Substitutions in a nanobody against a STAS/SEC14 domain protein

The target, a STAS/SEC14 domain-containing protein from Sphingobium phenoxybenzoativorans: MISRDYSDEDGIILVTATGAWNEHDVDQHYEALRLEIAARRETGLPILLLSDVTQAKRQAPAVERRTMWQIEQTFAPGDRLAVLVTDADDKAHVRGLLGKADMAAFSSKIAAQMWLLYEGLEAPR

The starting nanobody, numbered sequentially along its chain: DVQLVESGGGLVQAGGSLRVSCAASGRTSSIYFIGWFRQAPGKEREFVAAIMWSGGSTYYADSVKGRFTISRDSAKNTVYLQMNSLKPEDTAVYYCAAITDWQSMDPFDKDDYRYWGQGTQVTVSS

Backbone model:
């Protein structure tokens, strides 16, 4: 199950995913997310998103590929996506999927939030 | 490359204090974090403290909060770990380490640290 918890505190969107899901769940989530961020796009401010998957199961490869495709349709240059996982194996796996400098994986919520909000950092090109 | 050299280790009685230092050289502009880890005999290296190279935010393991303080002297490219109220269980080799990869920036995770010093022994006697 994928749920969204929008907070104006620090401007970070929290997405929580638990258990397992299919490609349809992924599509529904990203369609809803794109609608919900449309107003922020009008202001020109970047999207900062924390995806908490610490209670999710590792998804099937087809579901992962669909998710990566949806990410490309949703995020723009300047946005940051942080993925929160439980351990080093999951962190390495997610890092292998995300291949872009504006996207990163963490096993600490504090580290993920620091990275999302750090104004002095630029992704290498 | 980044080079890190620890110093200041030694023998101290329980309840005492000690300061260890980490001098950074080389491509220090690539550093995002300096962290301290420690390794007791027969145990895995464990996180102690970290400091953000720019801006100075600090992070601590629960076991050392309130007793240890990490700080940086930017003029000297040196990071300090002030260890107060030392206990025998603080006995370990203390290593400093650096994070230099934007995508591997978890200061609590030893696997995100690319460069490591040789270590300095801290021994706390009862």

Every structure and binding effect here is computed rather than measured.

1. The binder's Tyr32, in CDR1, rests against target Leu121. Does Y32F reduce predicted affinity? No, it leaves it about as is, and the starting design remains the parent. Phe32 settles against target Tyr118, which suggests that the ring can serve without its hydroxyl.

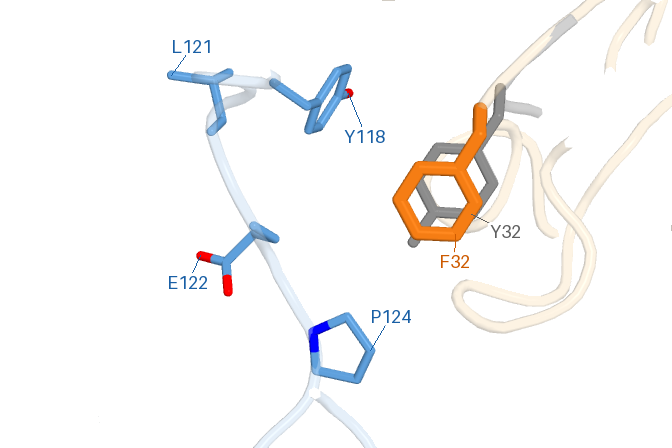
Y32F beside target Tyr118 and Leu121, with the old side chain gray, the new one orange and target residues blue. These views use one predicted model apiece and draw its polar contacts as dashes; the text goes by what most predictions agree on, which may be fewer bonds.

2. Asp109, in the binder's CDR3, forms a salt bridge with target Lys91. Would D109I make the binder better? Probably not; it looks worse. No reliable binding pose emerges, plausibly because isoleucine has no charge to pair with the lysine.

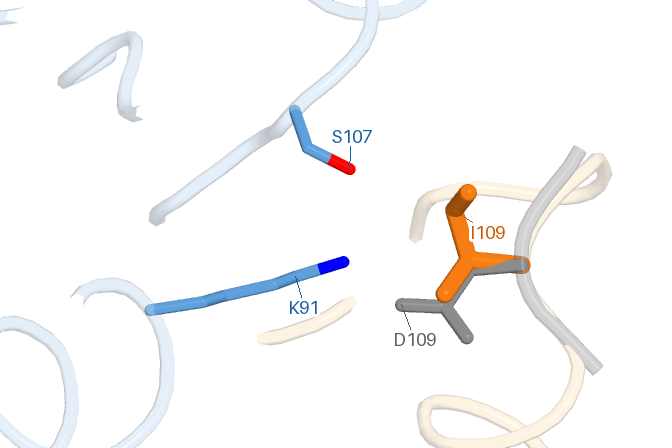
D109I with target Lys91 and Ser107.

3. In CDR3, Trp102 lies against target residues including Arg80 and Trp115, Gln103 hydrogen-bonds to the target backbone at Lys100 and Met103, and Ser104 hydrogen-bonds to target Arg95. Quick check on W102N+Q103F+S104D: gain, loss, or wash? A predicted loss, with the binder's placement uncertain. Removing both a large ring and the glutamine's hydrogen bonds may be responsible, but the effects cannot be separated.

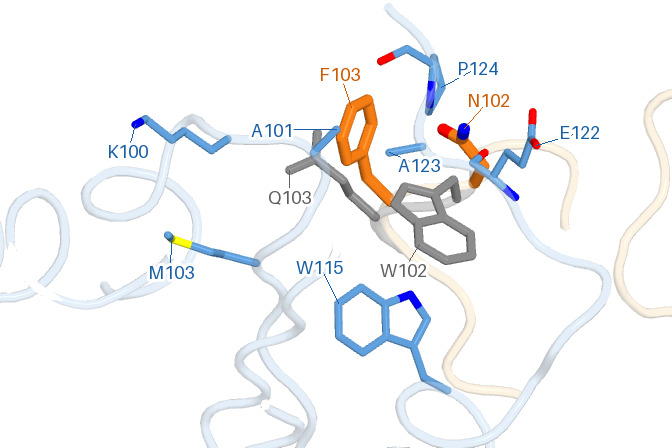
W102N+Q103F laid onto the parent's pose, near target Lys100, Ala101 and Trp115.

4. Back in CDR1, Tyr32 touches target Leu121 and Phe33 touches target Met114. Does Y32R+F33M reduce predicted affinity? Yes, it does. The complex cannot be modelled with confidence. These nonpolar target side chains may prefer rings to flexible or charged partners, though either substitution could be at fault.

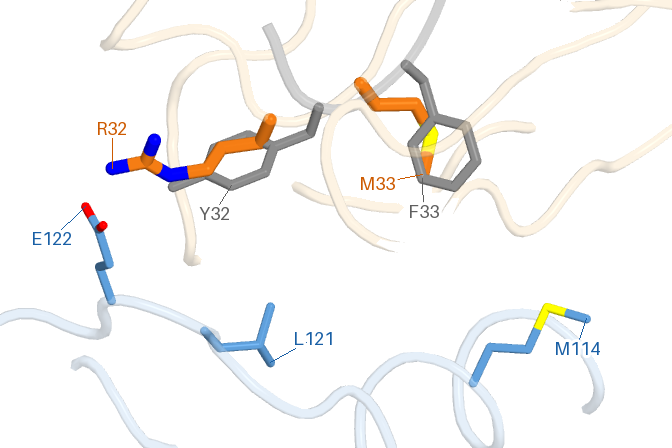
Y32R+F33M with target Met114 and Leu121.

5. The binder's Ser104 makes a hydrogen bond to target Arg95. Would S104Y make the binder better? Probably, yes, and this variant becomes the parent. Tyr104 now lies against that same helix residue. A broad aromatic face suits arginine's flat, charged end and hydrocarbon stem, and may offer more than serine's hydrogen bond does.

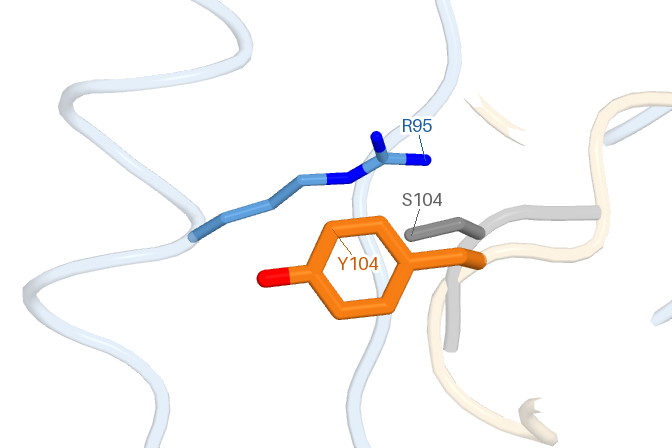
S104Y with target Arg95.

6. Next door, the binder's Gln103 touches target Ala101 and hydrogen-bonds to the backbone of target Lys100 and Met103. Is Q103R a gain, a loss, or a wash? A predicted loss. Arg103 only grazes target Arg95, Ala101 and Ala104, and binder Trp102 loses its backbone hydrogen bond to target Trp115. Binder Tyr32 and Phe108 gain contact with target Leu121 and Ala111, respectively, but apparently too little to repay the missing hydrogen bonds.

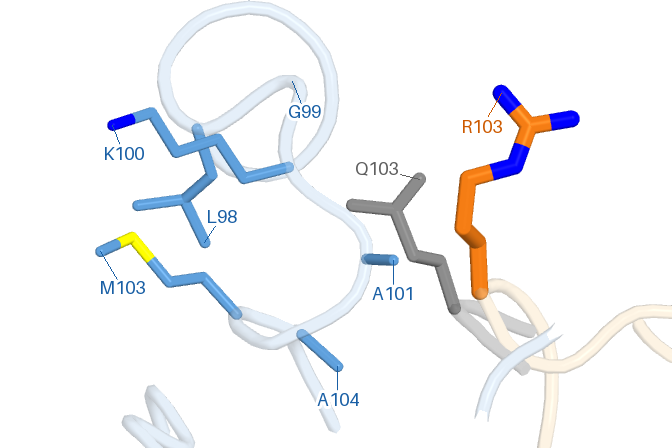
Q103R with target Lys100, Ala101, Met103 and Ala104.

7. Phe108, in CDR3, only brushes target Ser108, Ile110 and Ala111. Does F108P reduce predicted affinity? Yes, sharply, and no dependable pose remains. Such light contacts do not explain so large a drop. Proline restricts the backbone and removes its amide hydrogen, so it may distort the loop here.

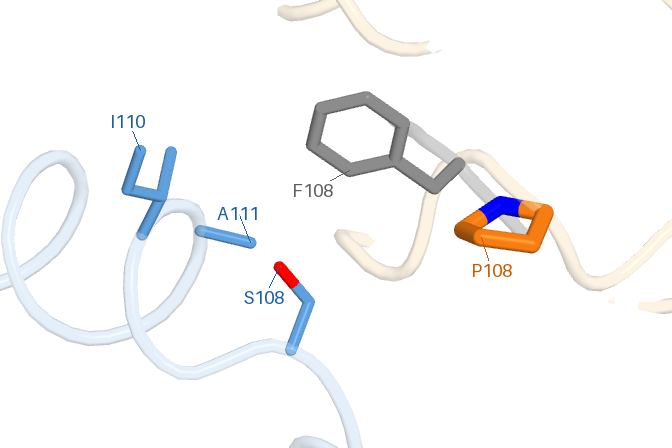
F108P with target Ser108, Ile110 and Ala111.

8. The binder's Trp102 nestles among target Arg80, Ala101, Trp115, Tyr118, Ala123 and Pro124, while its neighbour Gln103 bonds to the target backbone. Would W102R+Q103R make the binder better? Probably not; it looks far worse, and its placement is unresolved. The drop exceeds that of Q103R alone, pointing to Arg102, which would replace an aromatic surface with positive charge near target Arg80.

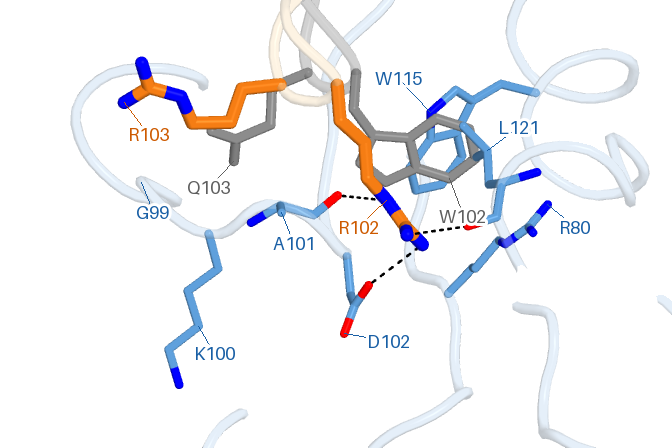
W102R+Q103R with target Arg80, Lys100 and Trp115.

9. In the current parent, binder Tyr32 leans on target Tyr118, and binder Asp109 pairs with target Lys91. Quick check on Y32K+D109N: gain, loss, or wash? A large predicted loss, leaving no trustworthy view of the contacts. Lysine gives up the ring, and asparagine keeps aspartate's shape without its charge; either could matter.

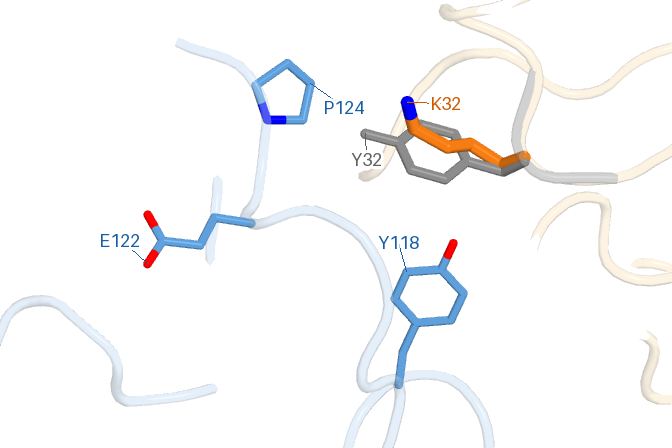
Y32K laid onto the parent's pose, near target Tyr118, Glu122 and Pro124.

10. Ser54, in CDR2, scarcely reaches target Tyr118, whereas binder Trp102 has extensive contact around target Arg80 and Trp115. Does S54N+W102R reduce predicted affinity? Yes, greatly. The binder finds no convincing position. Arg102 is the likelier cause, since it also appears in the steep decline of trial 8, though it is never tested alone.

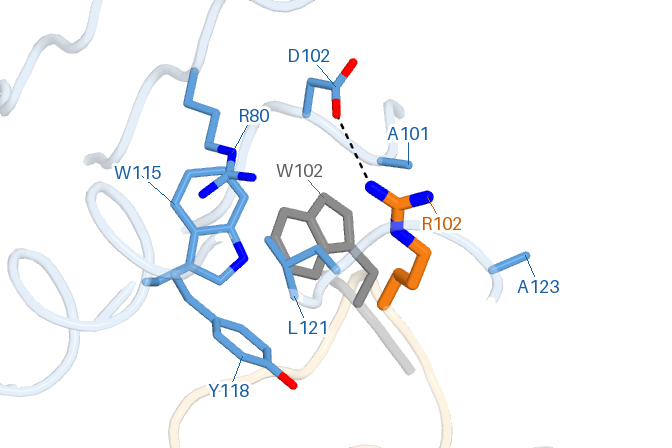
W102R with target Arg80, Trp115 and Tyr118.

11. The ring of binder Tyr32 meets target Tyr118. Would Y32V make the binder better? Probably not; it looks far worse, with no reliable pose. Since phenylalanine is tolerated in trial 1, being nonpolar seems insufficient here: short, branched valine probably lacks the reach and flat face of a ring.

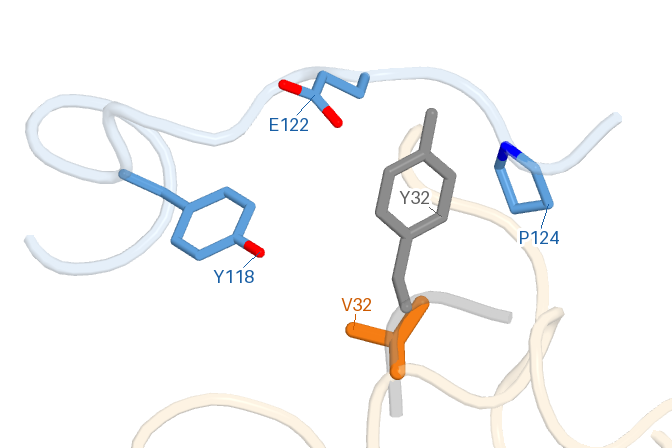
Y32V with target Tyr118, Glu122 and Pro124.

12. On the binder, Ser54 skims target Tyr118, Trp102 fills the site by target Arg80 and Trp115, and Gln103 bonds to the target backbone. Is S54N+W102F+Q103R a gain, a loss, or a wash? A predicted gain, and all three substitutions pass into the parent. Phe102 contacts target Arg80, Trp115, Tyr118 and Leu121, keeping the backbone hydrogen bond to Trp115 but losing the bond to target Ala101. Arg103 rests on Ala101, and Asn54 has no lasting target contact. The smaller ring may let the loop accommodate an arginine that is unfavorable alone, but the contacts do not clearly explain the gain, and no single substitution can claim it.

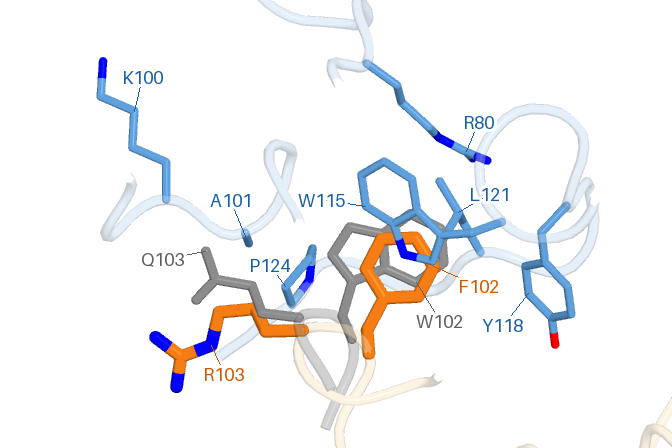
W102F+Q103R with target Arg80, Ala101, Trp115 and Tyr118.

13. Asp106, in CDR3, forms a salt bridge with target Lys91 and touches target Phe106. Does D106V reduce predicted affinity? Yes, it does. The binder adopts a different pose, with Val106 against target Phe106 and Trp115. That nonpolar contact apparently cannot replace a charge pair that may help position the loop.

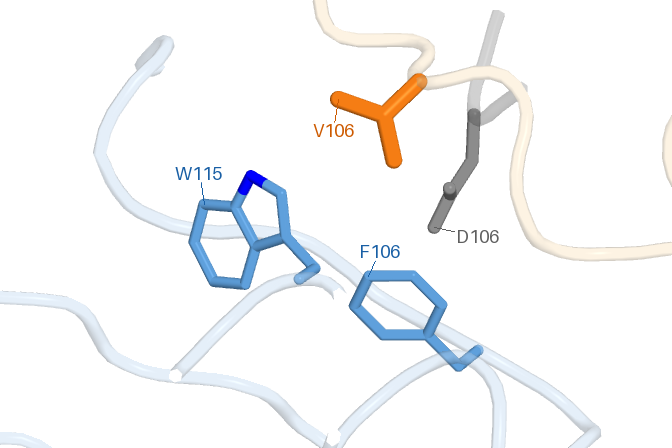
D106V with target Phe106 and Trp115, the parent laid onto the new pose.

14. Binder Tyr32 and Phe33 sit against target Tyr118 and Met114, respectively, and binder Asp109 pairs with target Lys91. Would Y32I+F33L+D109N make the binder better? Probably not; it looks far worse. Its contacts are too uncertain to read, but the result fits earlier hints that the CDR1 rings and the negative charge matter, without showing which matters most.

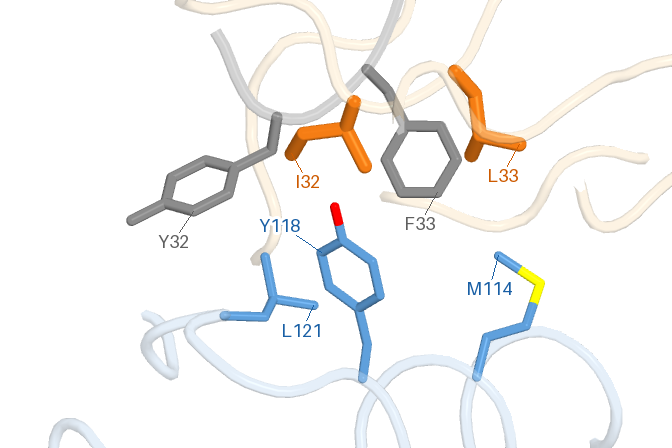
Y32I+F33L with target Met114, Tyr118 and Leu121.

15. Two CDR3 residues share target Arg95: Tyr104 lies against it and Asp112 forms a salt bridge with it. Quick check on Y104W+D112W: gain, loss, or wash? A large predicted loss, with no well-defined complex. Removing the charge is a plausible cause, as is crowding from two bulky tryptophans.

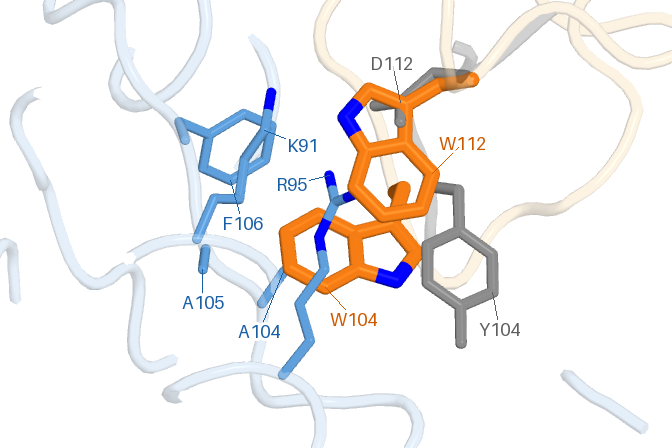
Y104W+D112W laid onto the parent's pose, near target Lys91 and Arg95.

16. Tyr59, in CDR2, covers target Ile110 and Met114, binder Phe102 sits by target Trp115 and Tyr118, and binder Asp106 pairs with target Lys91. Does Y59L+F102Y+D106S reduce predicted affinity? Yes, severely, and the pose becomes uncertain. Losing the charge at 106 echoes trial 13, though the missing ring at 59 or the added hydroxyl at 102 may contribute.

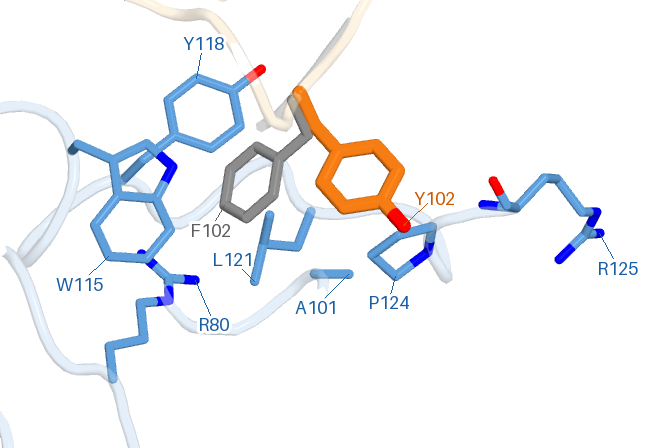
F102Y laid onto the parent's pose, near target Arg80, Trp115 and Tyr118.

17. Binder Phe102 meets the rings of target Trp115 and Tyr118, while binder Arg103 touches target Ala101 and binder Asp109 bridges to target Lys91. Would F102I+R103Q+D109E make the binder better? Probably not; it looks far worse and cannot be placed reliably. Glutamine serves at 103 in earlier parents and glutamate keeps the charge, so suspicion falls on the lost ring, although the longer acid could also fit poorly.

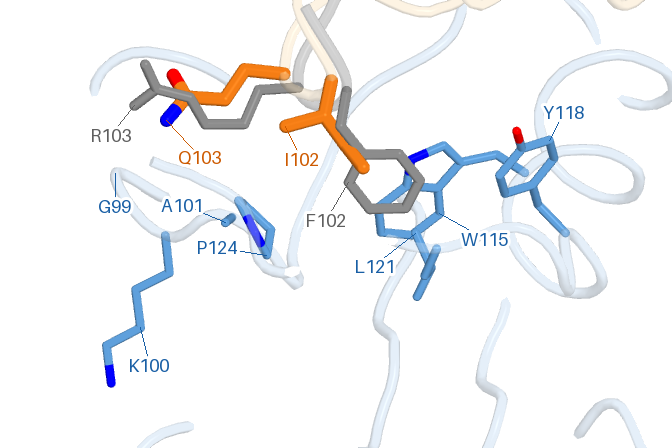
F102I+R103Q laid onto the parent's pose, near target Ala101, Trp115 and Tyr118.

18. In CDR3, Pro107 rests on target Met114, while Lys110 makes no consistent contact with the target. Is P107F+K110P a gain, a loss, or a wash? A large predicted gain, and both substitutions are kept. Phe107 spans target Ala111 and Met114, while Pro110 still has no steady partner. Binder Met105 gains contact with target Phe106 and Met114, and binder Asp106 gains a hydrogen bond to target Ser107. The ring probably covers the helix's nonpolar face more fully, and relocating the proline may favor a better loop shape; the two contributions remain entangled.

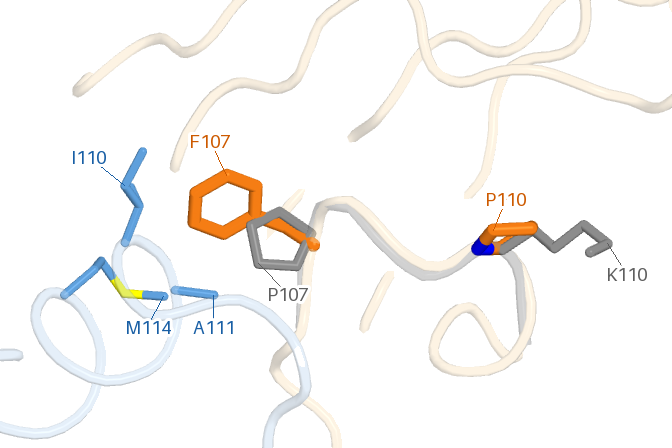
P107F+K110P with target Ile110, Ala111 and Met114.

The best design overall carries S54N+W102F+Q103R+Y104 in place of Ser104, together with P107F+K110P, and is predicted to be far better than the start, with a confidently modelled interface.

Its sequence: DVQLVESGGGLVQAGGSLRVSCAASGRTSSIYFIGWFRQAPGKEREFVAAIMWNGGSTYYADSVKGRFTISRDSAKNTVYLQMNSLKPEDTAVYYCAAITDFRYMDFFDPDDYRYWGQGTQVTVSS

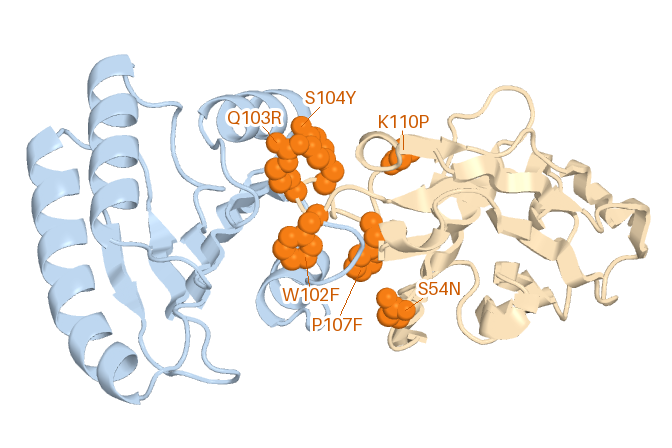
The final complex, with the target pale blue, the binder pale orange and side chains that differ from the start as orange spheres.

What, then, does this target want? The predictions favor aromatic and nonpolar cover for target Ile110, Ala111, Met114, Trp115 and Tyr118. The binder's CDR3 supplies Phe102, Met105, Phe107 and Phe108, supported by Tyr32, Phe33, Met52 and Tyr59 from its other loops. They also favor aspartates at binder positions 106, 109 and 112, facing target Lys91 and Arg95, and tyrosine at 104 against Arg95. The binder's Asn54, Phe102 and Arg103 are supported only as a group, and Phe107 and Pro110 only as a pair.

In the binder, the predictions argue against trading the acids at 106 or 109 for nonpolar side chains, shrinking the ring at 32 to valine, placing proline at 108, or introducing Arg103 alone. Every variant without an aromatic residue at 32 or 102 fares worse, though most carry other substitutions too, so the favored course is to keep a ring at both.